Engineer: How can a small helical binder cover an oily patch while also satisfying the charges around it? That is the problem at this site on orotate phosphoribosyltransferase from a Marinimicrobia bacterium.

The target sequence: MELRSIMEEYGAILKGHFILTSGRHSNIYLEKFRLLENPEMVDKIGEEIAKLIKRIEIDVVFGAAIGGILISYGAAKALKTRNVFAERVDGELKLRRGFKLNQGEKVLIVEDIITTGGSVEELLEIVKYYHAEVASVVCIADRTENGIDFGPNTKSLMRFPAITWKPENCPLCKKNEPLTSRGRTGK

The starting minibinder: MSLQERLEELEAEGMQVWEQFYYVAARLFRNPDDEEAKREFNRLMKRIDEVDDMIEEVKEKMAQ

Backbone model:
């Protein structure tokens, strides 16, 4: 069964009229909780990630808490590597005490949904700080208009380019389609 | 027990600890204010670090 079909069956891909946290409107919303709450789905996502990068040597999987913990678990299990994660402390992503990246380690960075790539950029800086090597960056869903590029081995399991509008230009508002807010405020 | 057998035993424990940690992380993802889940999150983090250290110790001995 294709991953997209499974995501639709689990309600992770929602079509409608949504307000995003940016204030812009969209016709697609990705409900990542529906994917990550199910251990079997996390295992399957991890296996799909491992297939996608099977020719790339990985020593450690690295993600950002909390969603990235769930994804990195699945990927590291499939790749049979260790995994680590960063937590946001006073606005800054940091490795917890006891976690480290070793010089020269080949790092797989994982993310759930990339819209701007800001969190990935922060993780890249941590890898650089520890003198490890970014071997690959993989996200479940790439929402960027033109694709993601964090190096030669940047990949996504799926692409859902964001088609967004300002409220005054939203065609769904013009059609009077009911508006739904699903974003969380204050991360 | 051989060093290889000890390593396999530790790796199996690590997988079990990470599985427990997954469920706790999922609880916090659902409800960040779950105080019991926060305590378990921190306990399991410490255990993950301890198991990782033990694995590295065994690997160092195997390389000697």
């Amino acid at each position: 069964m294709e991953l997209r079909s499974i995501m639709e069956e689990y309600g992770a891909i929602l079509k409608g009229h949504f307000i995003l946290t940016s204030g812009r409107h969209s016709n697609i919303y990705l409900e990542k909780f529906r994917l990550l709450e199910n251990p079997e789905m996390v295992d399957k996502i991890g296996e799909e990630i491992a297939k996608l990068i099977k020719r790339i040597e990985i020593d450690v999987v690295f993600g950002a808490a909390i969603g990235g913990i769930l994804i990195s678990y699945g990927a590291a299990k499939a790749l049979k590597t260790r995994n680590v994660f960063a937590e946001r402390v006073d606005g800054e992503l940091k490795l917890r005490r006891g976690f480290k990246l070793n010089q020269g380690e080949k790092v797989l960075i994982v993310e759930d949904i990339i819209t701007t790539g800001g969190s990935v950029e922060e993780l890249l800086e941590i890898v650089k700080y520890y003198h490890a090597e970014v071997a690959s960056v993989v996200c479940i869903a790439d929402r960027t208009e033109n694709g993601i590029d964090f190096g030669p081995n940047t990949k996504s399991l799926m692409r859902f380019p964001a088609i967004t509008w300002k409220p005054e230009n939203c065609p769904l508002c013009k059609k009077n389609e009911p508006l739904t807010s699903r974003g969380r405020t204050g991360k | 027990m051989s060093l290889q057998e000890r390593l396999e035993e530790l790796e199996a424990e690590g997988m079990q600890v990470w599985e427990q940690f997954y469920y706790v992380a999922a609880r916090l993802f659902r409800n960040p204010d779950d105080e019991e889940a926060k305590r378990e999150f921190n306990r399991l983090m410490k255990r993950i670090d301890e198991v990782d250290d033990m694995i590295e110790e065994v690997k160092e001995k195997m390389a000697q």

Analyst: The structures and binding effects here are a model's predictions, presumably sensible estimates but never measurements. The binder's first helix, including Trp18, Tyr22 and Phe29, lies mostly against target helices, while its second faces a strand and a loop. Each variant is compared with the reference, the best design so far.

Engineer: What about glutamate 19 to aspartate, tyrosine 23 to phenylalanine and asparagine 42 to leucine? Glu19 grazes target Tyr73, Tyr23 rests on target Pro39, and Asn42 has no steady partner.

Analyst: The predicted effect is negative. The binder has no reliable placement, so contacts cannot explain why.

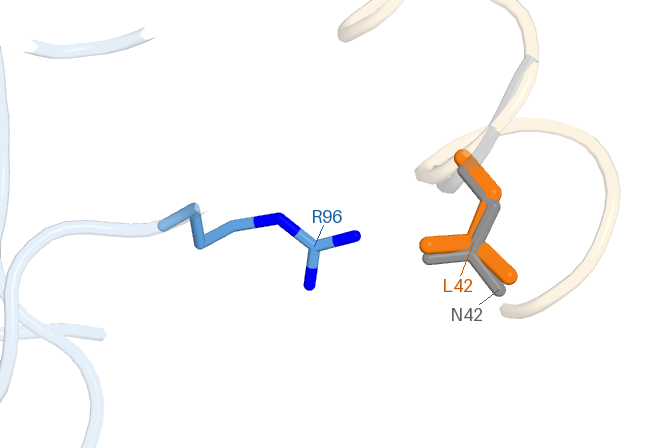
Asparagine 42 to leucine near target Arg96, with the old side chain gray, the new one orange and target residues blue. Throughout, dashed lines are the polar contacts of just the one model drawn; the text counts only contacts that most of the models share.

Engineer: And arginine 30 to lysine with phenylalanine 41 to leucine? Arg30 touches target Phe33 and pairs with Glu37; Phe41 lies against target Ile69 and Phe85.

Analyst: The modelled interface deteriorates, and its geometry becomes uncertain. Lysine keeps the charge and leucine the hydrophobicity, so shape may matter at either position.

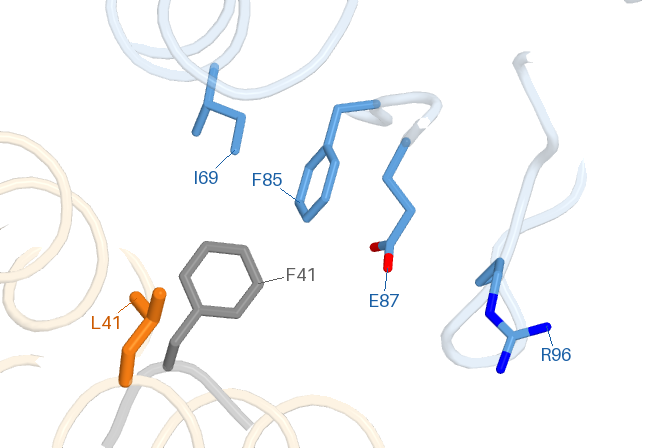
Phenylalanine 41 to leucine beside target Ile69 and Phe85.

Engineer: In the second helix, take methionine 45 to alanine and glutamate 56 to aspartate. Met45 contacts target Phe85, Arg96 and Phe99, while Glu56 makes no lasting contact.

Analyst: The modelled interface improves greatly, and this becomes the reference. Ala45 meets target Arg97, and Asp56 forms a salt bridge with target Lys100. The binder's Asp49 also gains Phe99, and its Asp52 pairs with Arg82. Less bulk may let the helix settle against the loop, though neither mutation is tested alone.

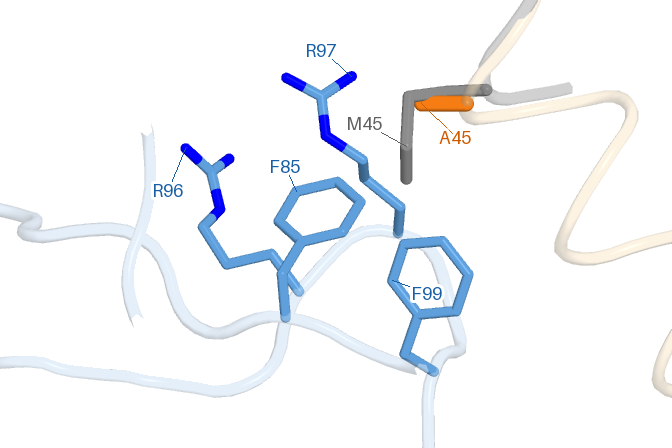
Methionine 45 to alanine among target Phe85, Arg96, Arg97 and Phe99.

Engineer: How do glutamate 19 to arginine and phenylalanine 21 to tyrosine fare? Glu19 now leans on target Tyr73, and Phe21 on target Ile69 and Phe85.

Analyst: They are predicted to be very damaging, with no dependable binding arrangement. Reversing a charge or putting a hydroxyl against hydrophobic residues could each be costly.

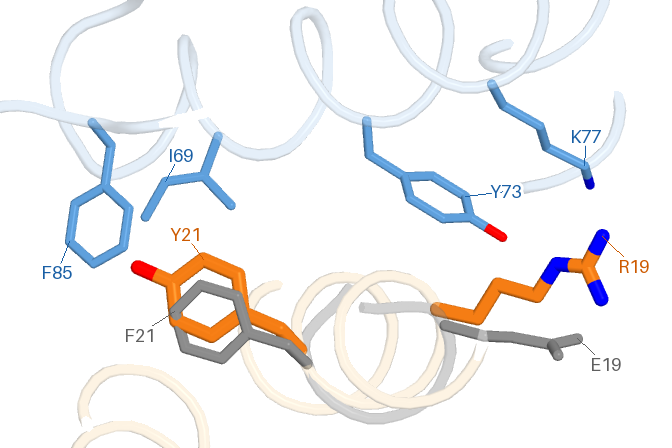
Glutamate 19 to arginine and phenylalanine 21 to tyrosine near target Ile69, Tyr73 and Phe85.

Engineer: Consider phenylalanine 29 to tyrosine, asparagine 42 to serine and aspartate 52 to arginine. Phe29 sits among target Phe33, Leu36, Ile66, Gly67 and Leu70. Asn42 hydrogen-bonds to target Arg97, and Asp52 pairs with Arg82.

Analyst: These are predicted to destabilize the complex severely. Tyr29 and Arg52 gain hydrogen bonds to the target backbone at Lys32 and Gly98, respectively, but Ser42 only brushes Arg97. The Arg82 bridge disappears, as do those from the binder's Asp53 and Asp56 to Lys100. A positive charge probably suits this basic stretch poorly.

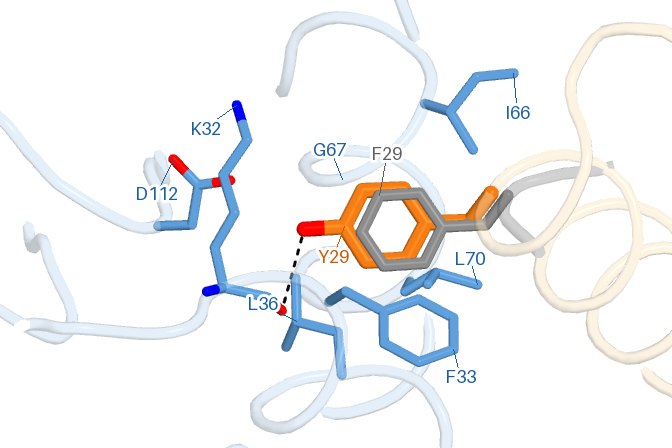
Phenylalanine 29 to tyrosine among target Lys32, Phe33, Leu36 and Leu70.

Engineer: What of methionine 15 to phenylalanine and glutamate 19 to leucine? Met15 has no regular partner, and Glu19 touches target Tyr73.

Analyst: The predicted effect is strongly negative. The docking is too uncertain to show why this added hydrophobicity fares badly.

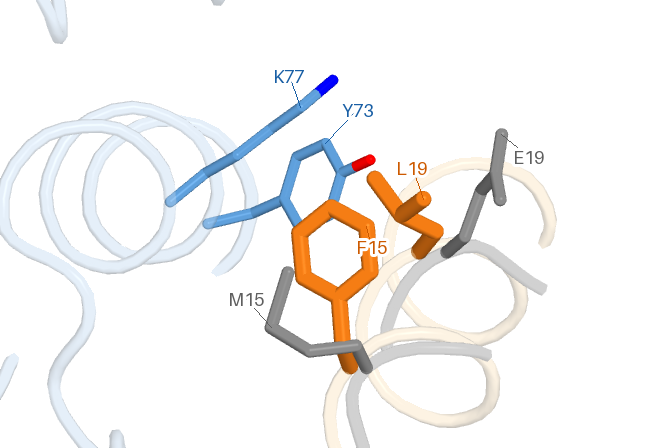
Methionine 15 to phenylalanine and glutamate 19 to leucine near target Tyr73 and Lys77.

Engineer: Suppose we combine arginine 30 to histidine, phenylalanine 41 to histidine and isoleucine 48 to proline. On the target, Arg30 pairs with Glu37, Phe41 contacts Ile66, Ile69, Phe85 and Arg97, and Ile48 meets Phe99.

Analyst: The modelled interface deteriorates sharply, leaving no trustworthy placement. Histidine is mostly uncharged and more polar than phenylalanine, and proline disrupts helices, so all three are suspects.

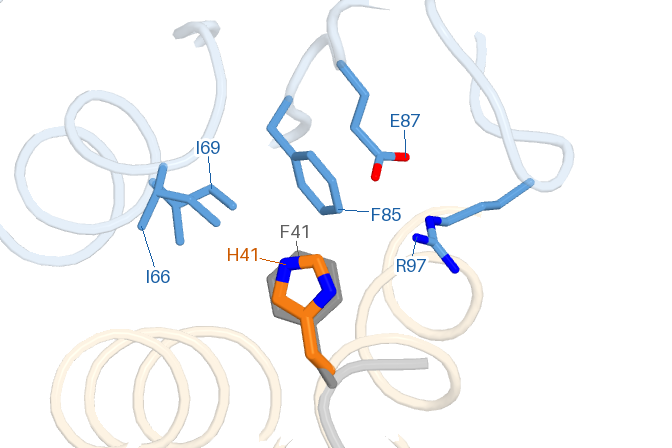
Phenylalanine 41 to histidine beside target Ile66, Ile69, Phe85 and Arg97.

Engineer: And glutamate 19 to methionine, alanine 45 to leucine and aspartate 56 to glutamate? Their present target partners are Tyr73, Arg97 and Lys100, respectively.

Analyst: That set is predicted to be highly damaging, and the binder's position is unresolved. Renewed bulk at 45 may crowd the loop, although the other mutations could contribute.

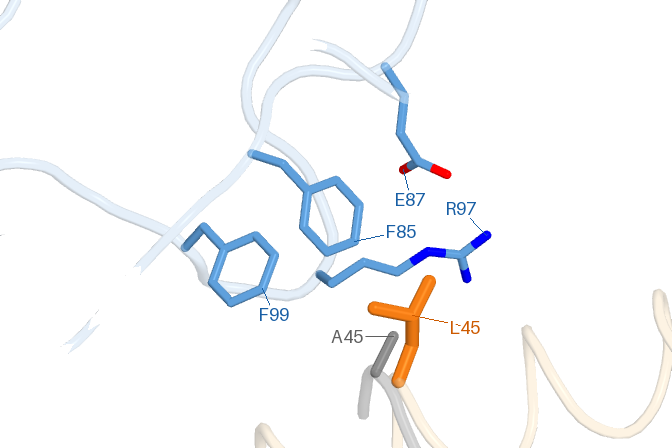
Alanine 45 to leucine near target Phe85, Arg97 and Phe99.

Engineer: What happens with alanine 25 to leucine and alanine 26 to methionine? In the first helix, Ala25 just reaches target Ile66, Ile69 and Leu70, and Ala26 skims Leu70.

Analyst: The predicted effect is heavily negative. Leu25 presses against those same residues, and Met26 reaches target Phe33, Leu36 and Glu37. The binder's Tyr22 gains a backbone hydrogen bond at Asn38 but loses Val42 and Tyr73, while its Phe21 loses Ile69. Together the larger side chains seem to shift the helix.

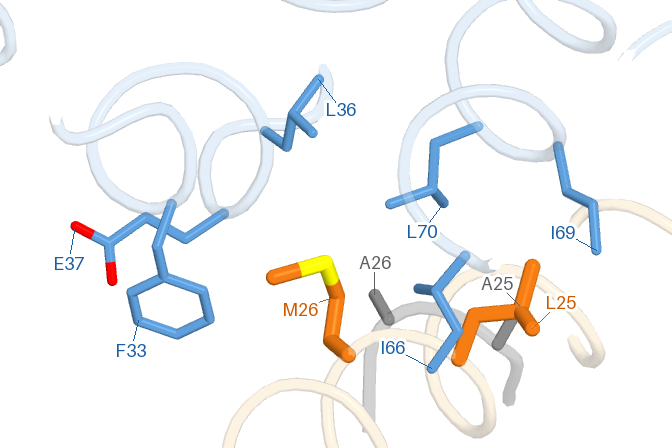
Alanine 25 to leucine and alanine 26 to methionine against target Phe33, Ile66, Ile69 and Leu70.

Engineer: How about tryptophan 18 to glutamine and phenylalanine 21 to methionine? Both touch target Ile69 and Phe85, and Trp18 also covers Tyr73 and Asn83.

Analyst: The pair is predicted to destabilize the complex greatly. Gln18 only hydrogen-bonds to Asn83, Met21 retains just Phe85, and the binder's Phe41, Asn42 and Ala45 all lose target Arg97. A hydrogen bond probably cannot replace so much aromatic surface.

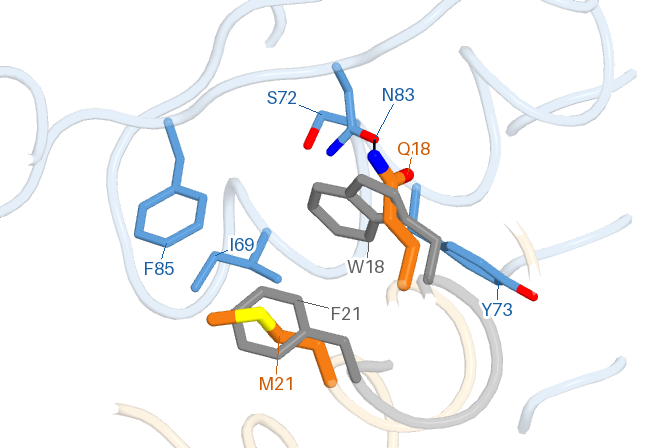
Tryptophan 18 to glutamine and phenylalanine 21 to methionine near target Tyr73, Asn83 and Phe85.

Engineer: Take phenylalanine 41 to tryptophan and alanine 45 to aspartate. Both adjoin target Arg97, and Phe41 also meets Ile66, Ile69 and Phe85.

Analyst: The modelled interface deteriorates badly, with no convincing fit. Tryptophan may be too large, or aspartate too confined for its charge, even beside an arginine.

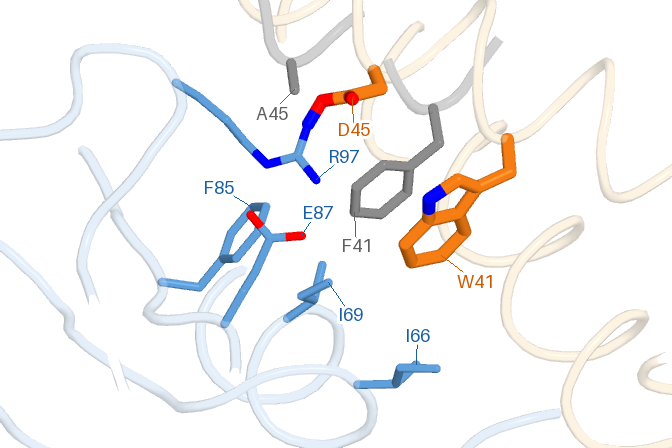
Phenylalanine 41 to tryptophan and alanine 45 to aspartate near target Ile69, Phe85 and Arg97.

Engineer: What about phenylalanine 29 to methionine and asparagine 42 to aspartate? Phe29 occupies the target patch around Phe33 and Leu70, and Asn42 hydrogen-bonds to target Arg97.

Analyst: This variant is predicted to be advantageous and becomes the reference. Met29 keeps Phe33, Ile66, Gly67 and Leu70, giving up Leu36, while Asp42 makes a salt bridge with Arg97. The binder's Ala25 gains Ile69, and its Phe41 loses Ile66. The charge pair plausibly helps, though methionine's flexibility might too.

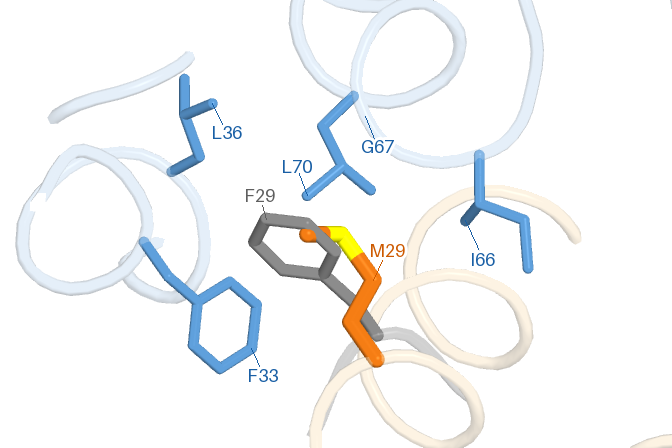
Phenylalanine 29 to methionine among target Phe33, Leu36, Ile66 and Leu70.

Engineer: And glutamate 19 to lysine, leucine 28 to alanine and alanine 45 to leucine? They currently touch target Tyr73, Ile66 and Arg97, respectively.

Analyst: The predicted effect is strongly negative, and no clear binding mode emerges. Leu45 again accompanies a loss, but again alongside a mutation at 19, so the blame remains uncertain.

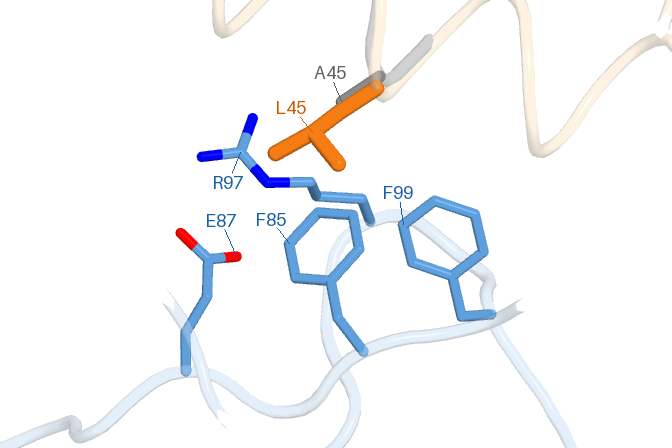
Alanine 45 to leucine beside target Phe85, Glu87 and Arg97.

Engineer: Consider phenylalanine 21 to methionine, alanine 25 to valine and aspartate 49 to alanine. On the target, Phe21 contacts Ile69 and Phe85, Ala25 meets Ile69, and Asp49 lies against Gly98 and Phe99.

Analyst: These are predicted to stabilize the complex, giving a new reference. Val25 spans Ile66, Ile69 and Leu70, Met21 keeps Phe85, and Ala49 retains both loop contacts. The binder's Phe41 regains Ile66, although its Trp18 loses Ile69, Glu19 loses Tyr73 and Leu28 loses Ile66. Valine may fill the space without crowding it. Met21 being acceptable here also points to Gln18 as the earlier problem.

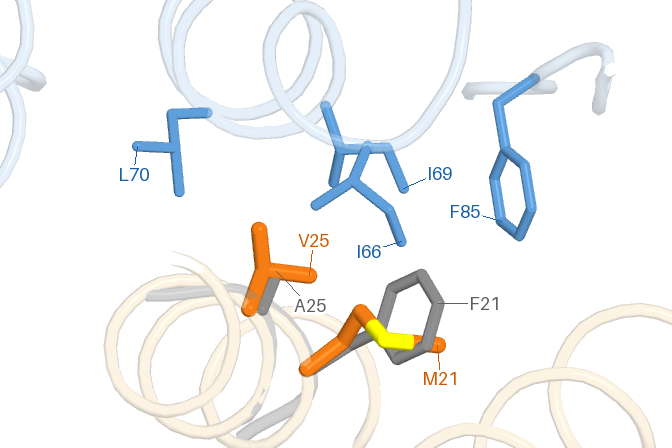
Phenylalanine 21 to methionine and alanine 25 to valine against target Ile66, Ile69, Leu70 and Phe85.

Engineer: What of methionine 21 to lysine, methionine 29 to isoleucine and arginine 30 to glutamine? Met21 touches target Phe85, Met29 meets target Phe33, Gly67 and Leu70, and Arg30 contacts Phe33 and pairs with Glu37.

Analyst: They are predicted to be severely damaging, leaving the binder's placement in doubt. A charge against Phe85, branching at 29 or removal of the Glu37 partner could each contribute.

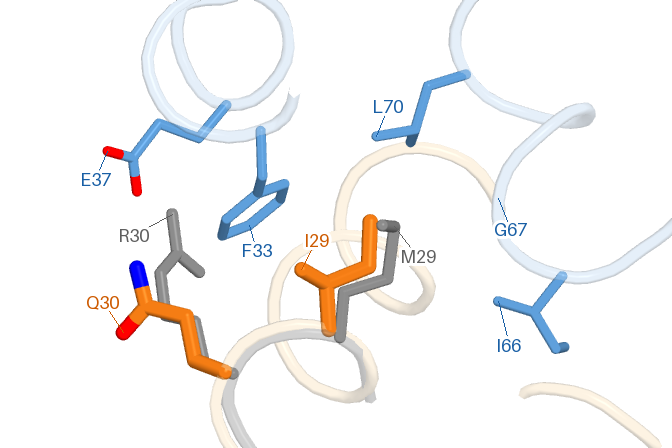
Methionine 29 to isoleucine and arginine 30 to glutamine near target Phe33, Glu37 and Leu70.

Engineer: And tyrosine 22 to glutamate with isoleucine 48 to tyrosine? Tyr22 hydrogen-bonds to the target backbone at Leu36 and Glu37 and nestles among Pro39, Val42, Leu70 and Tyr73. Ile48 rests on target Phe99.

Analyst: The modelled interface deteriorates drastically, without a credible docked structure. Glutamate probably cannot reproduce tyrosine's combination of ring packing and hydrogen bond donation, though Tyr48 may also interfere.

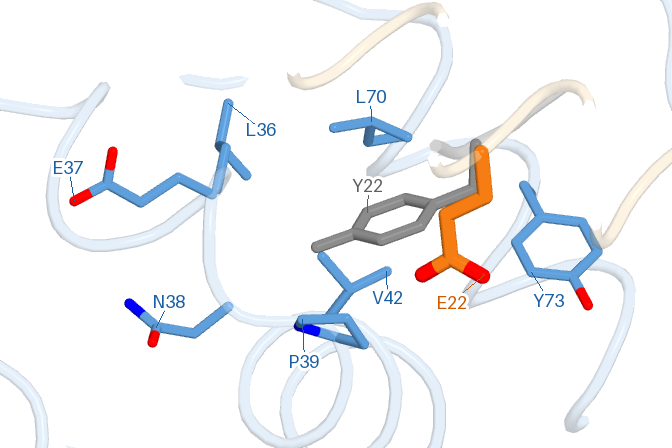
Tyrosine 22 to glutamate among target Leu36, Glu37, Pro39 and Tyr73.

Engineer: How do methionine 29 to glutamine and isoleucine 48 to leucine compare? Met29 contacts target Phe33, Gly67 and Leu70, and Ile48 touches Phe99.

Analyst: They are predicted to be tolerated, with essentially no change, so the reference stays. Gln29 keeps only Phe33, Leu48 keeps Phe99, and a contact with target Arg97 passes from the binder's Phe41 to Ala49. Position 29 apparently accepts a flexible, unbranched side chain even when it is polar.

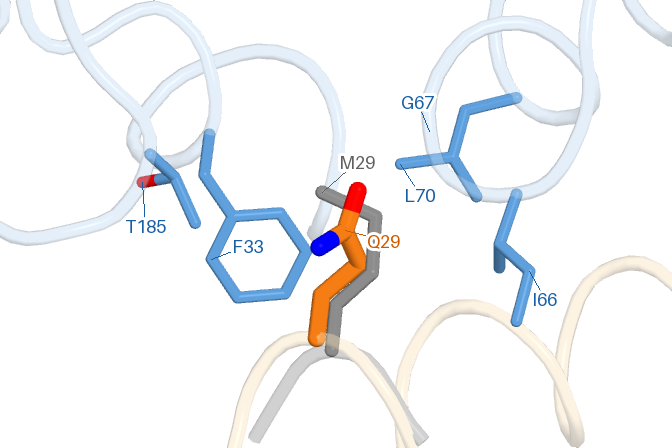
Methionine 29 to glutamine near target Phe33, Gly67 and Leu70.

Engineer: What about alanine 26 to leucine and aspartate 52 to leucine? Ala26 touches target Phe33, and Asp52 pairs with target Arg82.

Analyst: The predicted effect is neutral, and the reference is retained. Leu26 reaches Phe33, Glu37 and Leu70, while Leu52 lies against Arg82 and Phe99. Added packing may offset the lost salt bridge.

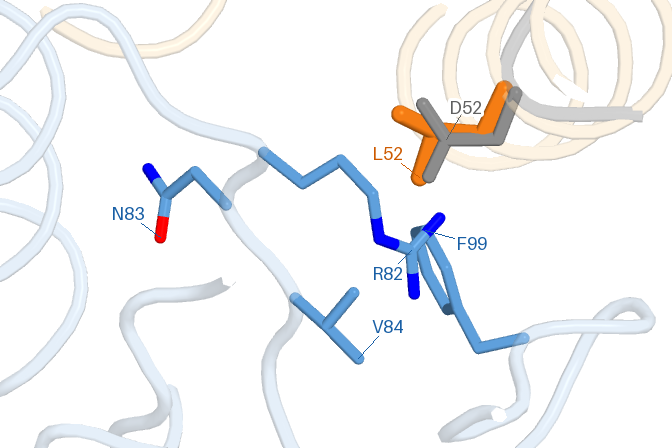
Aspartate 52 to leucine beside target Arg82 and Phe99.

Engineer: Which design comes out best overall?

Analyst: The one carrying Met21, Val25, Met29, Asp42, Ala45, Ala49 and Asp56. Its modelled interface is confident and much improved over the start.

Its sequence: MSLQERLEELEAEGMQVWEQMYYVVARLMRNPDDEEAKREFDRLAKRIAEVDDMIDEVKEKMAQ

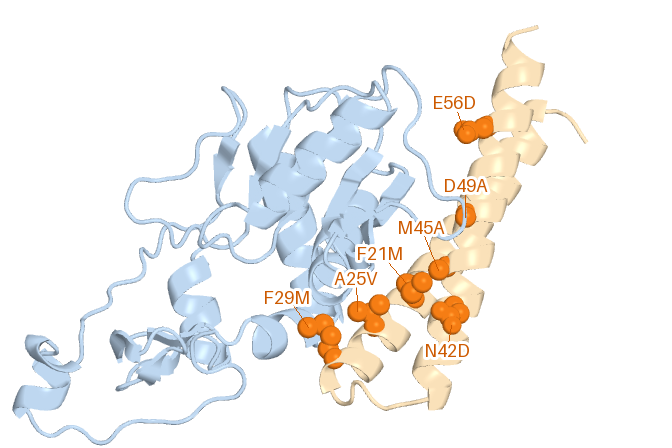
The final complex, with the target pale blue, the binder pale orange and side chains that differ from the start as orange spheres.

Engineer: So what does this target want from a binder?

Analyst: The predictions favor a closely fitted hydrophobic center. That means the binder's Trp18 over target Tyr73 and Phe85, Tyr22 bonding to the backbone at Leu36 and Glu37, and Phe41 against Ile69 and Phe85. Between them, methionine suits 21, valine suits 25, and methionine or glutamine suits 29. Along the target's loop, they favor alanine at binder positions 45 and 49 and an aliphatic residue at 48.

At the edges, they favor complementary charges: the binder's Arg30 for target Glu37, Asp42 for Arg97, and Asp53 and Asp56 for Lys100. Position 52, facing Arg82, accepts aspartate or leucine.

They argue against replacing Glu19, Arg30 or the aromatics at 18, 22 and 41, and against bulk at 45, large side chains at both 25 and 26, proline within a helix, or positive charge at 52. Because every variant combines mutations, these preferences for individual positions remain inferences.